Designing a minibinder against a YdhG-like protein

A tyrosine on a target loop, with the binder's second and third helices gathered around its ring, is the landmark of this site. The target is a YdhG-like domain-containing protein from Octadecabacter, possibly a single domain of it, and the binder has 79 residues. Nothing here is measured in a lab: structures and effects alike come from computational prediction.

Target sequence: MDETVKSTIIETVVARAKDLRPSIHIGSKYGGTIFVTDPEFPDSVSLVGGVYGYKDYVSVEFSKGAGFDDPNGLLAGKGKARRHVKLHSLGDIDAMNVAGFLSQAFA

Starting binder: MTIKQIVKLLKEAAELLKEGKLTEDELARIGKELQDVVIDEPEEIADKASMYFFQLLDALDENNDEFEDIEEVFPEYLN

Structure prediction before any mutation:
């Protein structure tokens, strides 16, 4: 994936997260950008998601994604709670329902 | 650093986690090193490595051992 496109995808997802919850804390951890609801609490409680860039895709992670409403089956992952979506283009931000899943992550 | 070395780090982290010796700081360091390596790897490898890493993170945070056997995830890198 072109590095400029990848950076634009990551920046767009982060901007969408801040629009949905202006109070969300944004940090750098685990090799990516993380979304934290309350930094006074441990990651097990307050780390609700993150954005991670790879060679050919960007992953948006949702710590509790297994509980989300996902009628089109867009979420991937094997974990008890964790799910993610893989973005291969700018168009995938909307196609993979990132805003919808971020809204549920921040509820 | 190579993907084989990252897989060995993940194996060591899993062993430490089972012993109650893995720290969040050590796992965060491994996550950053994993990212630096897998950013140049094929999607299948990046997906498997990142999913395993996050299994370890979730297991650490929840104080359990709910993660896959790394030899079944990466058999070619541990022989």
């Amino acid at each position: 994936m072109d590095e400029t496109v990848k950076s634009t995808i990551i920046e767009t997802v982060v901007a969408r997260a801040k629009d949905l919850r202006p109070s969300i804390h944004i940090g750098s951890k685990y090799g990516g950008t993380i979304f934290v609801t309350d930094p006074e609490f441990p990651d097990s409680v307050s780390l609700v998601g993150g954005v991670y860039g790879y060679k050919d895709y960007v992953s948006v992670e949702f710590s509790k994604g297994a509980g989300f409403d996902d009628p089109n089956g867009l979420l991937a992952g094997k974990g008890k709670a964790r799910r993610h979506v893989k973005l291969h283009s700018l168009g995938d931000i909307d196609a993979m329902n990132v805003a919808g899943f971020l809204s549920q992550a921040f509820a | 650093m190579t993907i084989k070395q990252i897989v060995k780090l993940l194996k060591e982290a899993a062993e430490l986690l089972k012993e109650g010796k893995l720290t969040e700081d050590e796992l965060a360091r491994i996550g950053k090193e994993l990212q630096d390596v897998v950013i140049d790897e094929p999607e299948e490898i990046a997906d498997k490595a990142s999913m395993y890493f996050f299994q370890l993170l979730d297991a650490l945070d929840e104080n359990n051992d709910e993660f896959e056997d790394i030899e079944e995830v990466f058999p070619e890198y541990l022989n």

That tyrosine is the target's Tyr54. Its neighbors include the aromatic Tyr30, Tyr52 and Tyr57, the basic Lys29, Arg82 and Lys86, and the acidic Asp43. Every substitution below is in the binder, and each variant is compared with the running best, initially the starting design.

1. E24Y with E43I is predicted to weaken binding. Binder Glu24, in helix 2, forms a salt bridge with target Lys29 and a hydrogen bond to Tyr30; tyrosine instead rests against target Asp43. In helix 3, isoleucine keeps Glu43's contact with target Tyr57 but loses its bonds to Lys86 and His88. Binder Ile39 and Ala46 also leave target Tyr54. The two substitutions' effects cannot be separated.

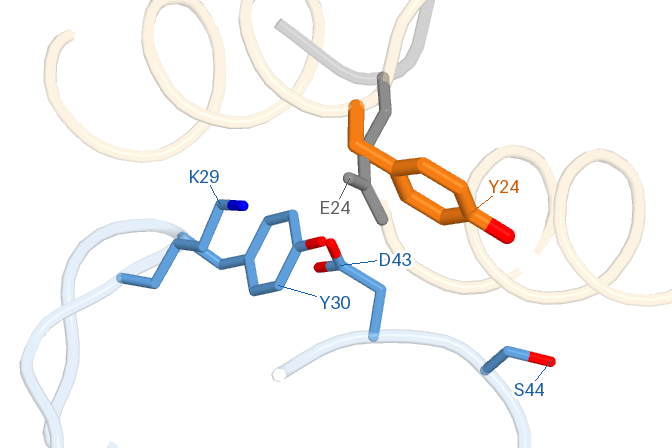
E24Y near target Lys29, Tyr30, Asp43 and Ser44, with the old side chain gray, the new one orange and target residues blue. These views use one predicted model apiece and draw its polar contacts as dashes; only those that persist from model to model count as bonds in the text.

2. Combining E43R and F54D is predicted to be severely damaging, and the model cannot place the binder reliably. Arginine puts positive charge where Glu43 pairs with target Lys86. Aspartate removes the helix 3 ring that lies against target Tyr52, Glu61 and Arg82, and could repel that glutamate. Either might be responsible.

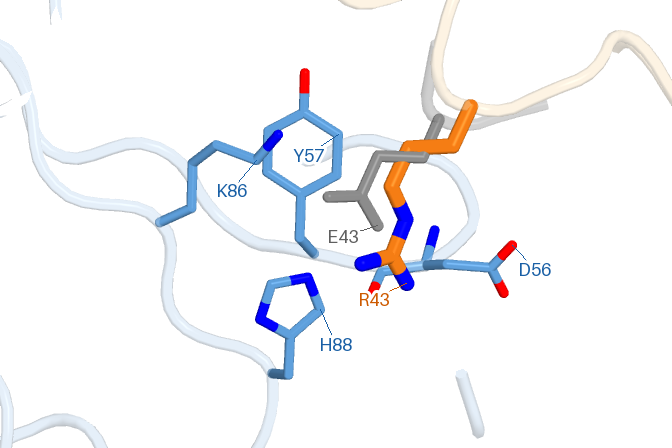
E43R, overlaid on the earlier design's pose, with target Asp56, Tyr57, Lys86 and His88.

3. E24Q is predicted to be tolerated. Glutamine keeps the hydrogen bond to target Tyr30 and contacts Asp43, but gives up the Lys29 salt bridge. Removing the charge also ends a like-charge encounter with target Asp43, so gain and loss may cancel. The starting design stays.

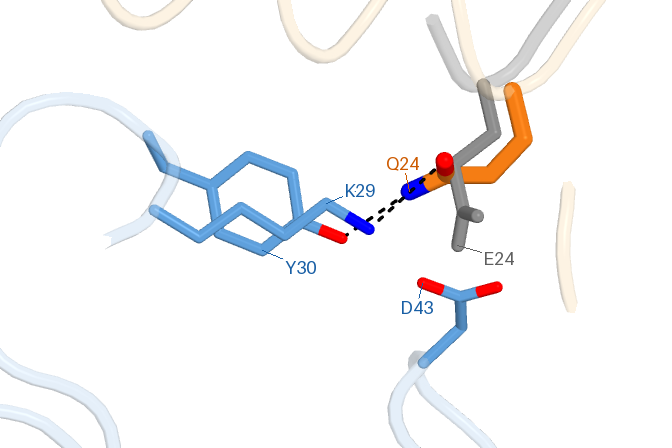
E24Q with target Lys29, Tyr30 and Asp43.

4. Together, L27M and E44S are predicted to strengthen binding, and both enter the running best. Binder Leu27 in helix 2 has no lasting target contact, whereas the longer, flexible methionine reaches target Tyr30. Binder position 44, in helix 3, makes no stable contact as either residue. Methionine against an aromatic ring is a plausible explanation, but this variant does not isolate it.

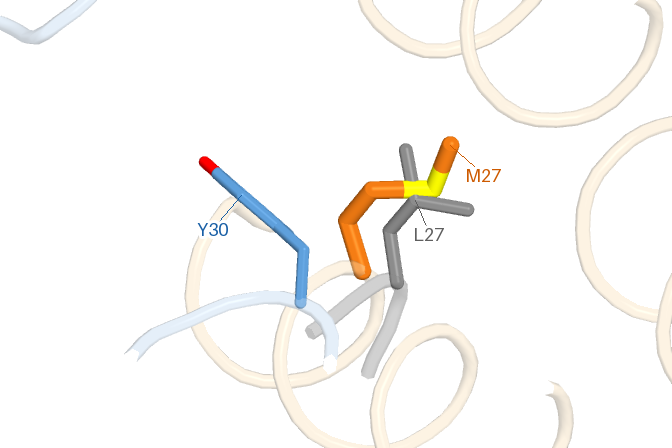
L27M beside target Tyr30.

5. For E66D, the prediction is essentially no change. In the running best, the binder's loop residue Glu66 forms a salt bridge with target Lys80, which the shorter aspartate does not maintain. This ion pair apparently contributes little, perhaps because water competes for both charges.

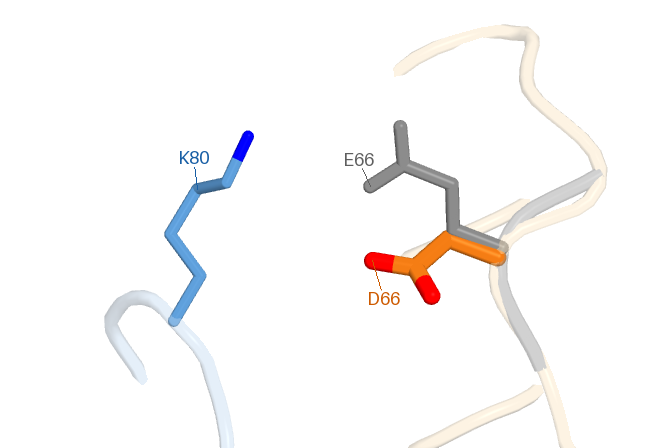
E66D and target Lys80.

6. D61F is predicted to be advantageous and joins L27M and E44S in the running best. Binder Asp61, in helix 3, touches target Ser44; phenylalanine lies against both Ser44 and Asp43. The ring probably helps by covering more surface while removing a negative charge from the neighborhood of a target acid.

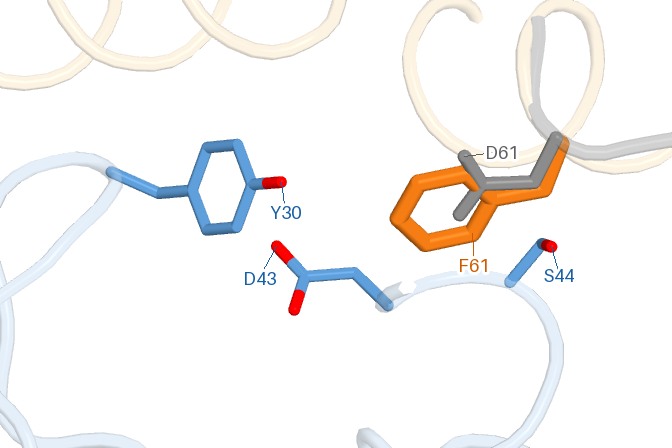
D61F with target Tyr30, Asp43 and Ser44.

7. The prediction for L57W is weaker binding. Binder Leu57 in helix 3 sits against target Tyr30. Tryptophan retains that contact, adds a hydrogen bond to it and reaches target Asp43. However, binder Phe61 loses target Asp43 and binder Ser50 loses Tyr54, suggesting that the bulky indole gains its contacts at its neighbors' expense.

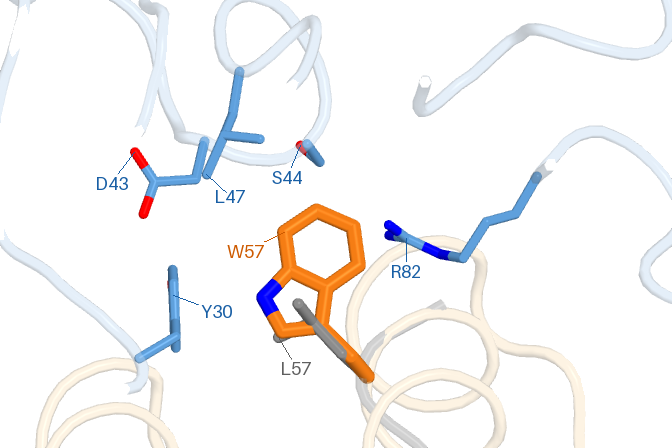
L57W among target Tyr30, Asp43, Ser44, Leu47 and Arg82.

8. D40Q plus E41T is predicted to be tolerated. These binder positions, at the end of helix 2 and in the following loop, only graze target Lys55 before and after. Neither acid forms a salt bridge there, which may explain why their charges are dispensable.

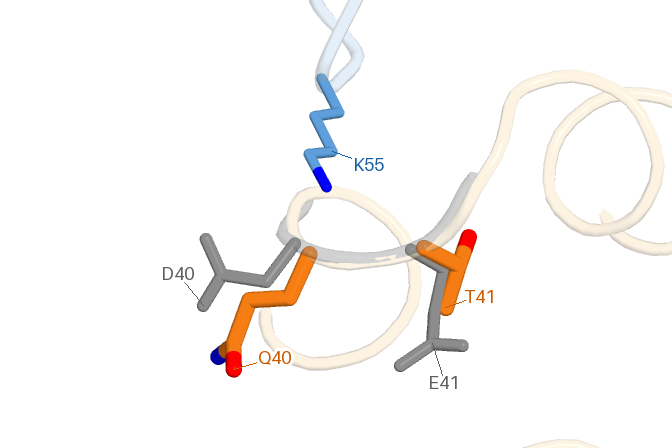
D40Q and E41T near target Lys55.

9. G31L is predicted to weaken binding sharply. Binder Gly31 in helix 2 just brushes the target's Tyr30 and Gly31. Leucine presses on Tyr30, while binder Glu24 loses contact with target Asp43. The contact changes are small for so large an effect; one inference is that glycine lets the helix approach more closely than a bulky side chain allows.

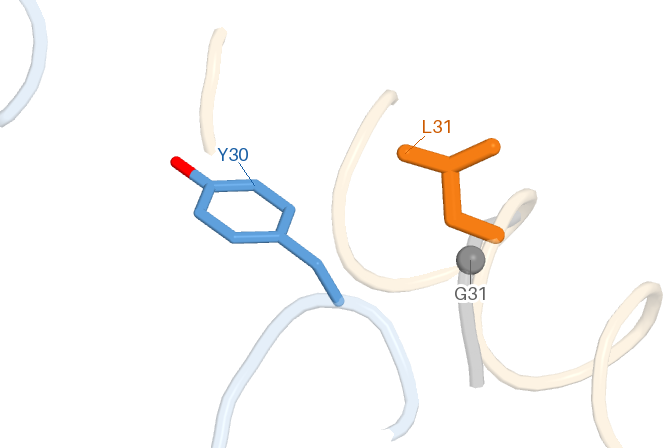
G31L beside target Tyr30.

10. V38F with L57M is predicted to be highly damaging. Binder Val38 in helix 2 nestles against target Tyr54, but phenylalanine merely skims Lys55. Binder Ile39 loses Tyr54 and its backbone hydrogen bond with target Lys55, and binder Ala46 leaves target Tyr57. Methionine preserves Leu57's contact with target Tyr30. The losses cluster near position 38, hinting at crowding, though neither substitution is tested alone.

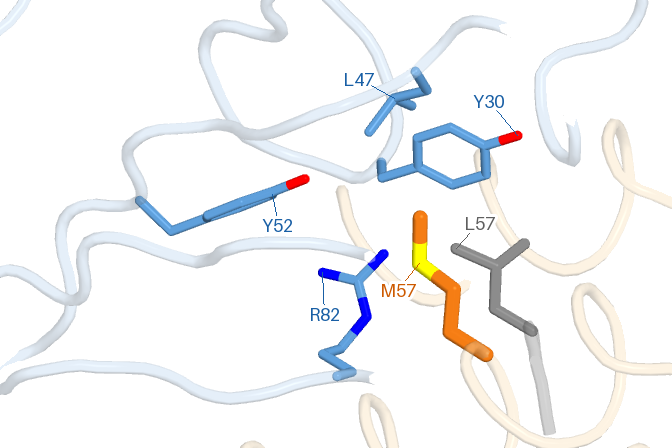
L57M with target Tyr30, Leu47, Tyr52 and Arg82.

11. E24F leaves predicted binding about the same. Phenylalanine trades the salt bridge with target Lys29 for packing against target Asp43 and Ser44, and binder Phe61 gains contact with Tyr30. As with glutamine, relief of repulsion may offset the lost bridge. Position 24 can evidently hold a ring.

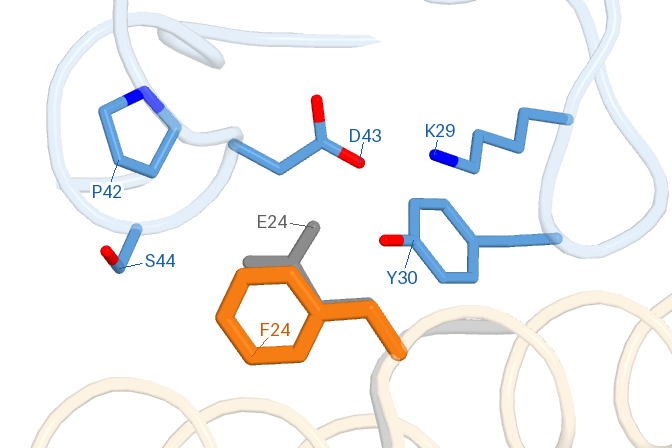
E24F with target Lys29, Tyr30, Pro42, Asp43 and Ser44.

12. A large loss of binding is predicted for M27Q. Glutamine is similar in length to methionine but hardly meets target Tyr30. Binder Ala28 also leaves that ring and binder Ser50 leaves Tyr54, although binder Phe54 gains Tyr30. This single substitution suggests that position 27 needs nonpolar character as well as reach.

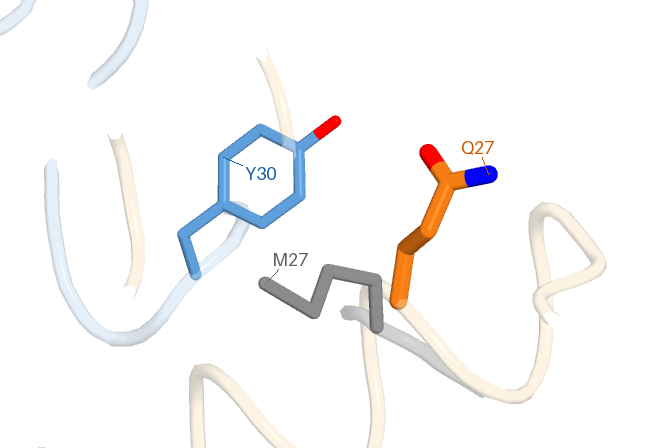
M27Q beside target Tyr30.

13. A46E is predicted to be tolerated. Binder Ala46 in helix 3 contacts target Tyr54 and Tyr57. Glutamate instead hydrogen-bonds to the backbone of target Lys55 and Asp56, close to Asp56's like charge, while binder Val38 and Ile39 lose Tyr54. The new polar bonds may compensate for the lost packing.

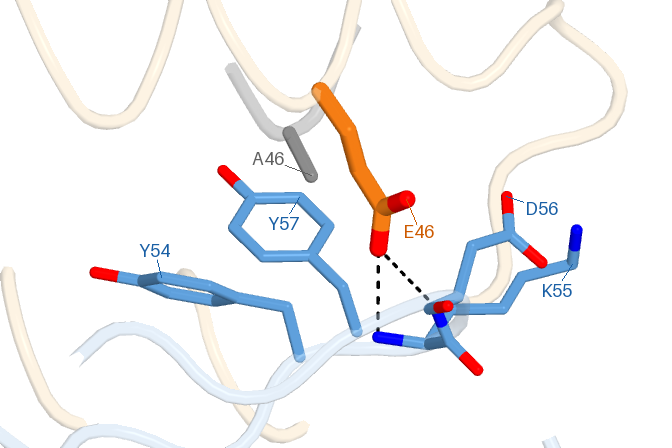
A46E with target Tyr54, Lys55, Asp56 and Tyr57.

14. Pairing G31M with Q35L is predicted to weaken binding greatly. Methionine fills the space left by glycine and contacts target Tyr30, which binder Met27 loses. Leucine keeps Gln35's packing from helix 2 onto target Gly31 and Tyr54, but cannot hydrogen-bond to the Gly53 backbone. Binder Val38 leaves Tyr54, and Ile39 loses its bond to target Lys55. Crowding at binder position 31 would fit variant 9, though Q35L may contribute.

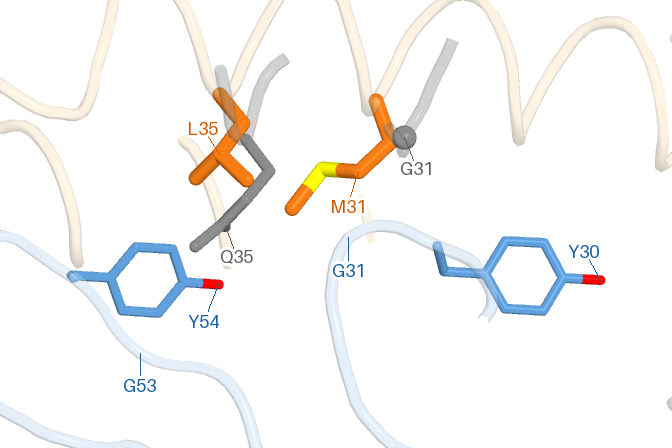
Q35L and G31M with target Tyr30, Gly31, Gly53 and Tyr54.

15. A46L is predicted to be neutral. Leucine contacts target Tyr54 and Tyr57 just as alanine does. Binder Leu34 gains Tyr54, binder Ala28 loses target Lys29, and binder Gln35 shifts its hydrogen bond from the backbone of target Gly53 to that of Gly31. There seems to be room at position 46, but no reward for filling it.

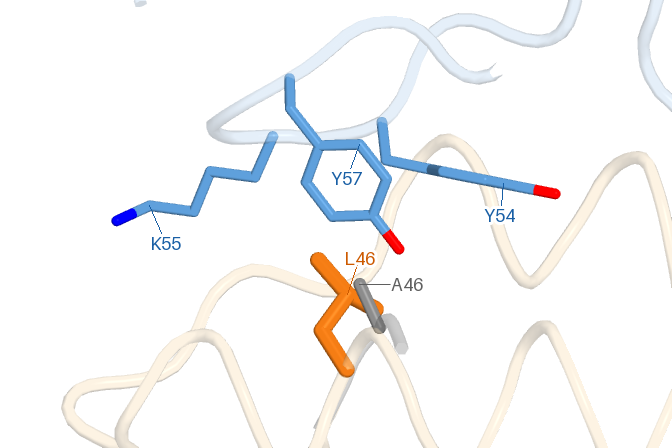
A46L with target Tyr54, Lys55 and Tyr57.

16. M51S and F54V together are predicted to be very damaging. In helix 3, Met51 only grazes target Lys78, and serine has no persistent contact. Valine retains target Arg82 but loses the Tyr52 and Glu61 contacts of Phe54, while binder Ile39 and Ser50 leave target Tyr54. Losing the ring is the likelier cause, consistent with variant 2, although neither variant isolates it.

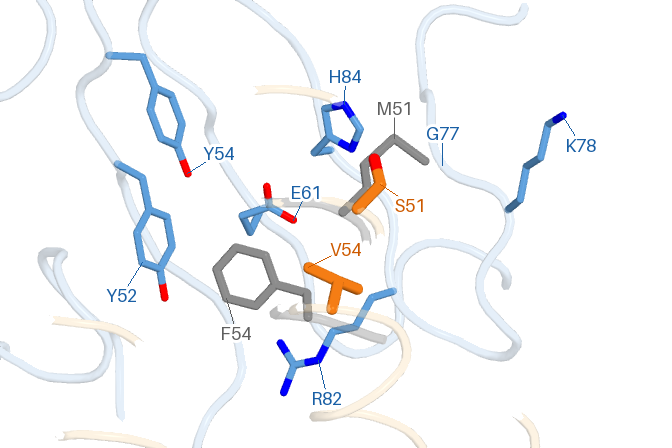
F54V and M51S with target Tyr52, Tyr54, Glu61, Gly77, Lys78, Arg82 and His84.

17. D47Y is predicted to be tolerated. Binder Asp47 in helix 3 has a salt bridge with target Lys86 and a backbone hydrogen bond to Tyr57. Tyrosine replaces these with packing against target Tyr57, His84 and Lys86 and a hydrogen bond to His84, apparently an even exchange.

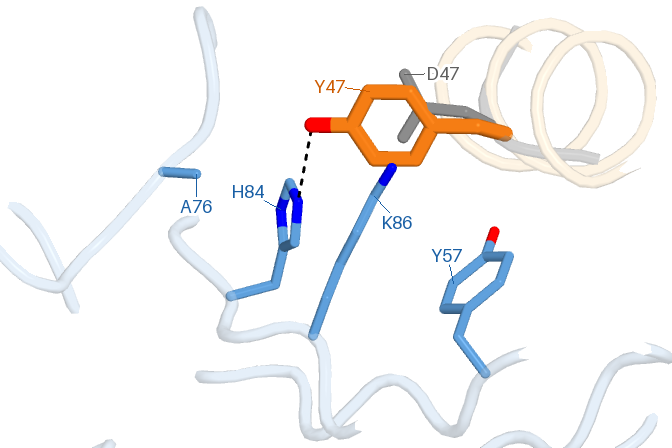
D47Y with target Tyr57, Ala76, His84 and Lys86.

18. D40E with E43D makes little difference to predicted binding. Binder position 40 still only brushes target Lys55. The shorter acid at binder position 43 keeps target Tyr57, loses its bonds to Lys86 and His88, and sits near the like-charged Asp56. Binder Ile39 also loses its backbone bond to target Lys55. These bonds seem dispensable here, so their loss alone is unlikely to explain variant 1.

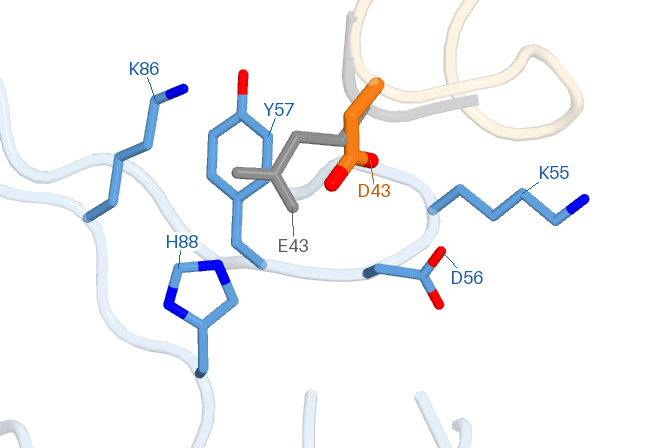
E43D with target Lys55, Asp56, Tyr57, Lys86 and His88.

The overall best is variant 6, carrying L27M, E44S and D61F. Its interface is confidently modelled, and it is predicted to bind more strongly than the starting design.

Final binder: MTIKQIVKLLKEAAELLKEGKLTEDEMARIGKELQDVVIDEPESIADKASMYFFQLLDALFENNDEFEDIEEVFPEYLN

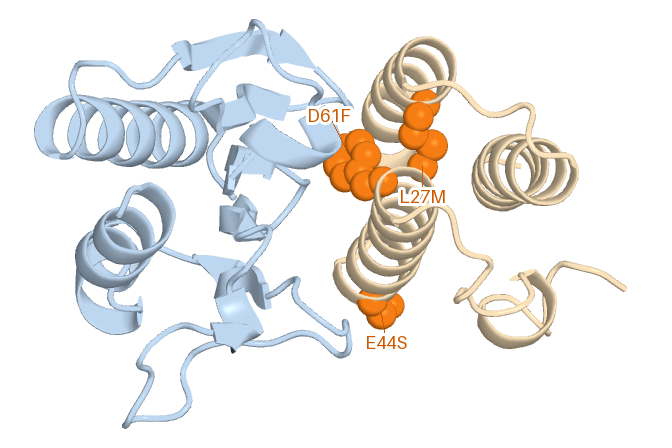
The final complex, with the target pale blue, the binder pale orange and side chains that differ from the start as orange spheres.

The predictions favor a closely fitted, largely nonpolar surface against the target's tyrosines. Around target Tyr30, they favor methionine over glutamine at binder position 27, leucine over tryptophan at 57, and glycine at 31. Phenylalanine at binder position 61 suits target Asp43 and Ser44. Binder Gln35, Val38, Ile39 and Ser50 surround target Tyr54, and binder Phe54 covers target Tyr52, Glu61 and Arg82. These are best retained, although the evidence for positions 35, 38 and 54 comes from paired substitutions, and 39 and 50 are untested.

Binder positions 24, 40, 41, 46, 47 and 66 accept varied replacements, and individual salt bridges appear negotiable, though only an acid is tolerated among the variants tried at binder position 43. Above all, the predictions favor avoiding extra bulk at binder positions 31 and 57, and probably 38, along with a polar side chain at 27 or loss of the ring at 54.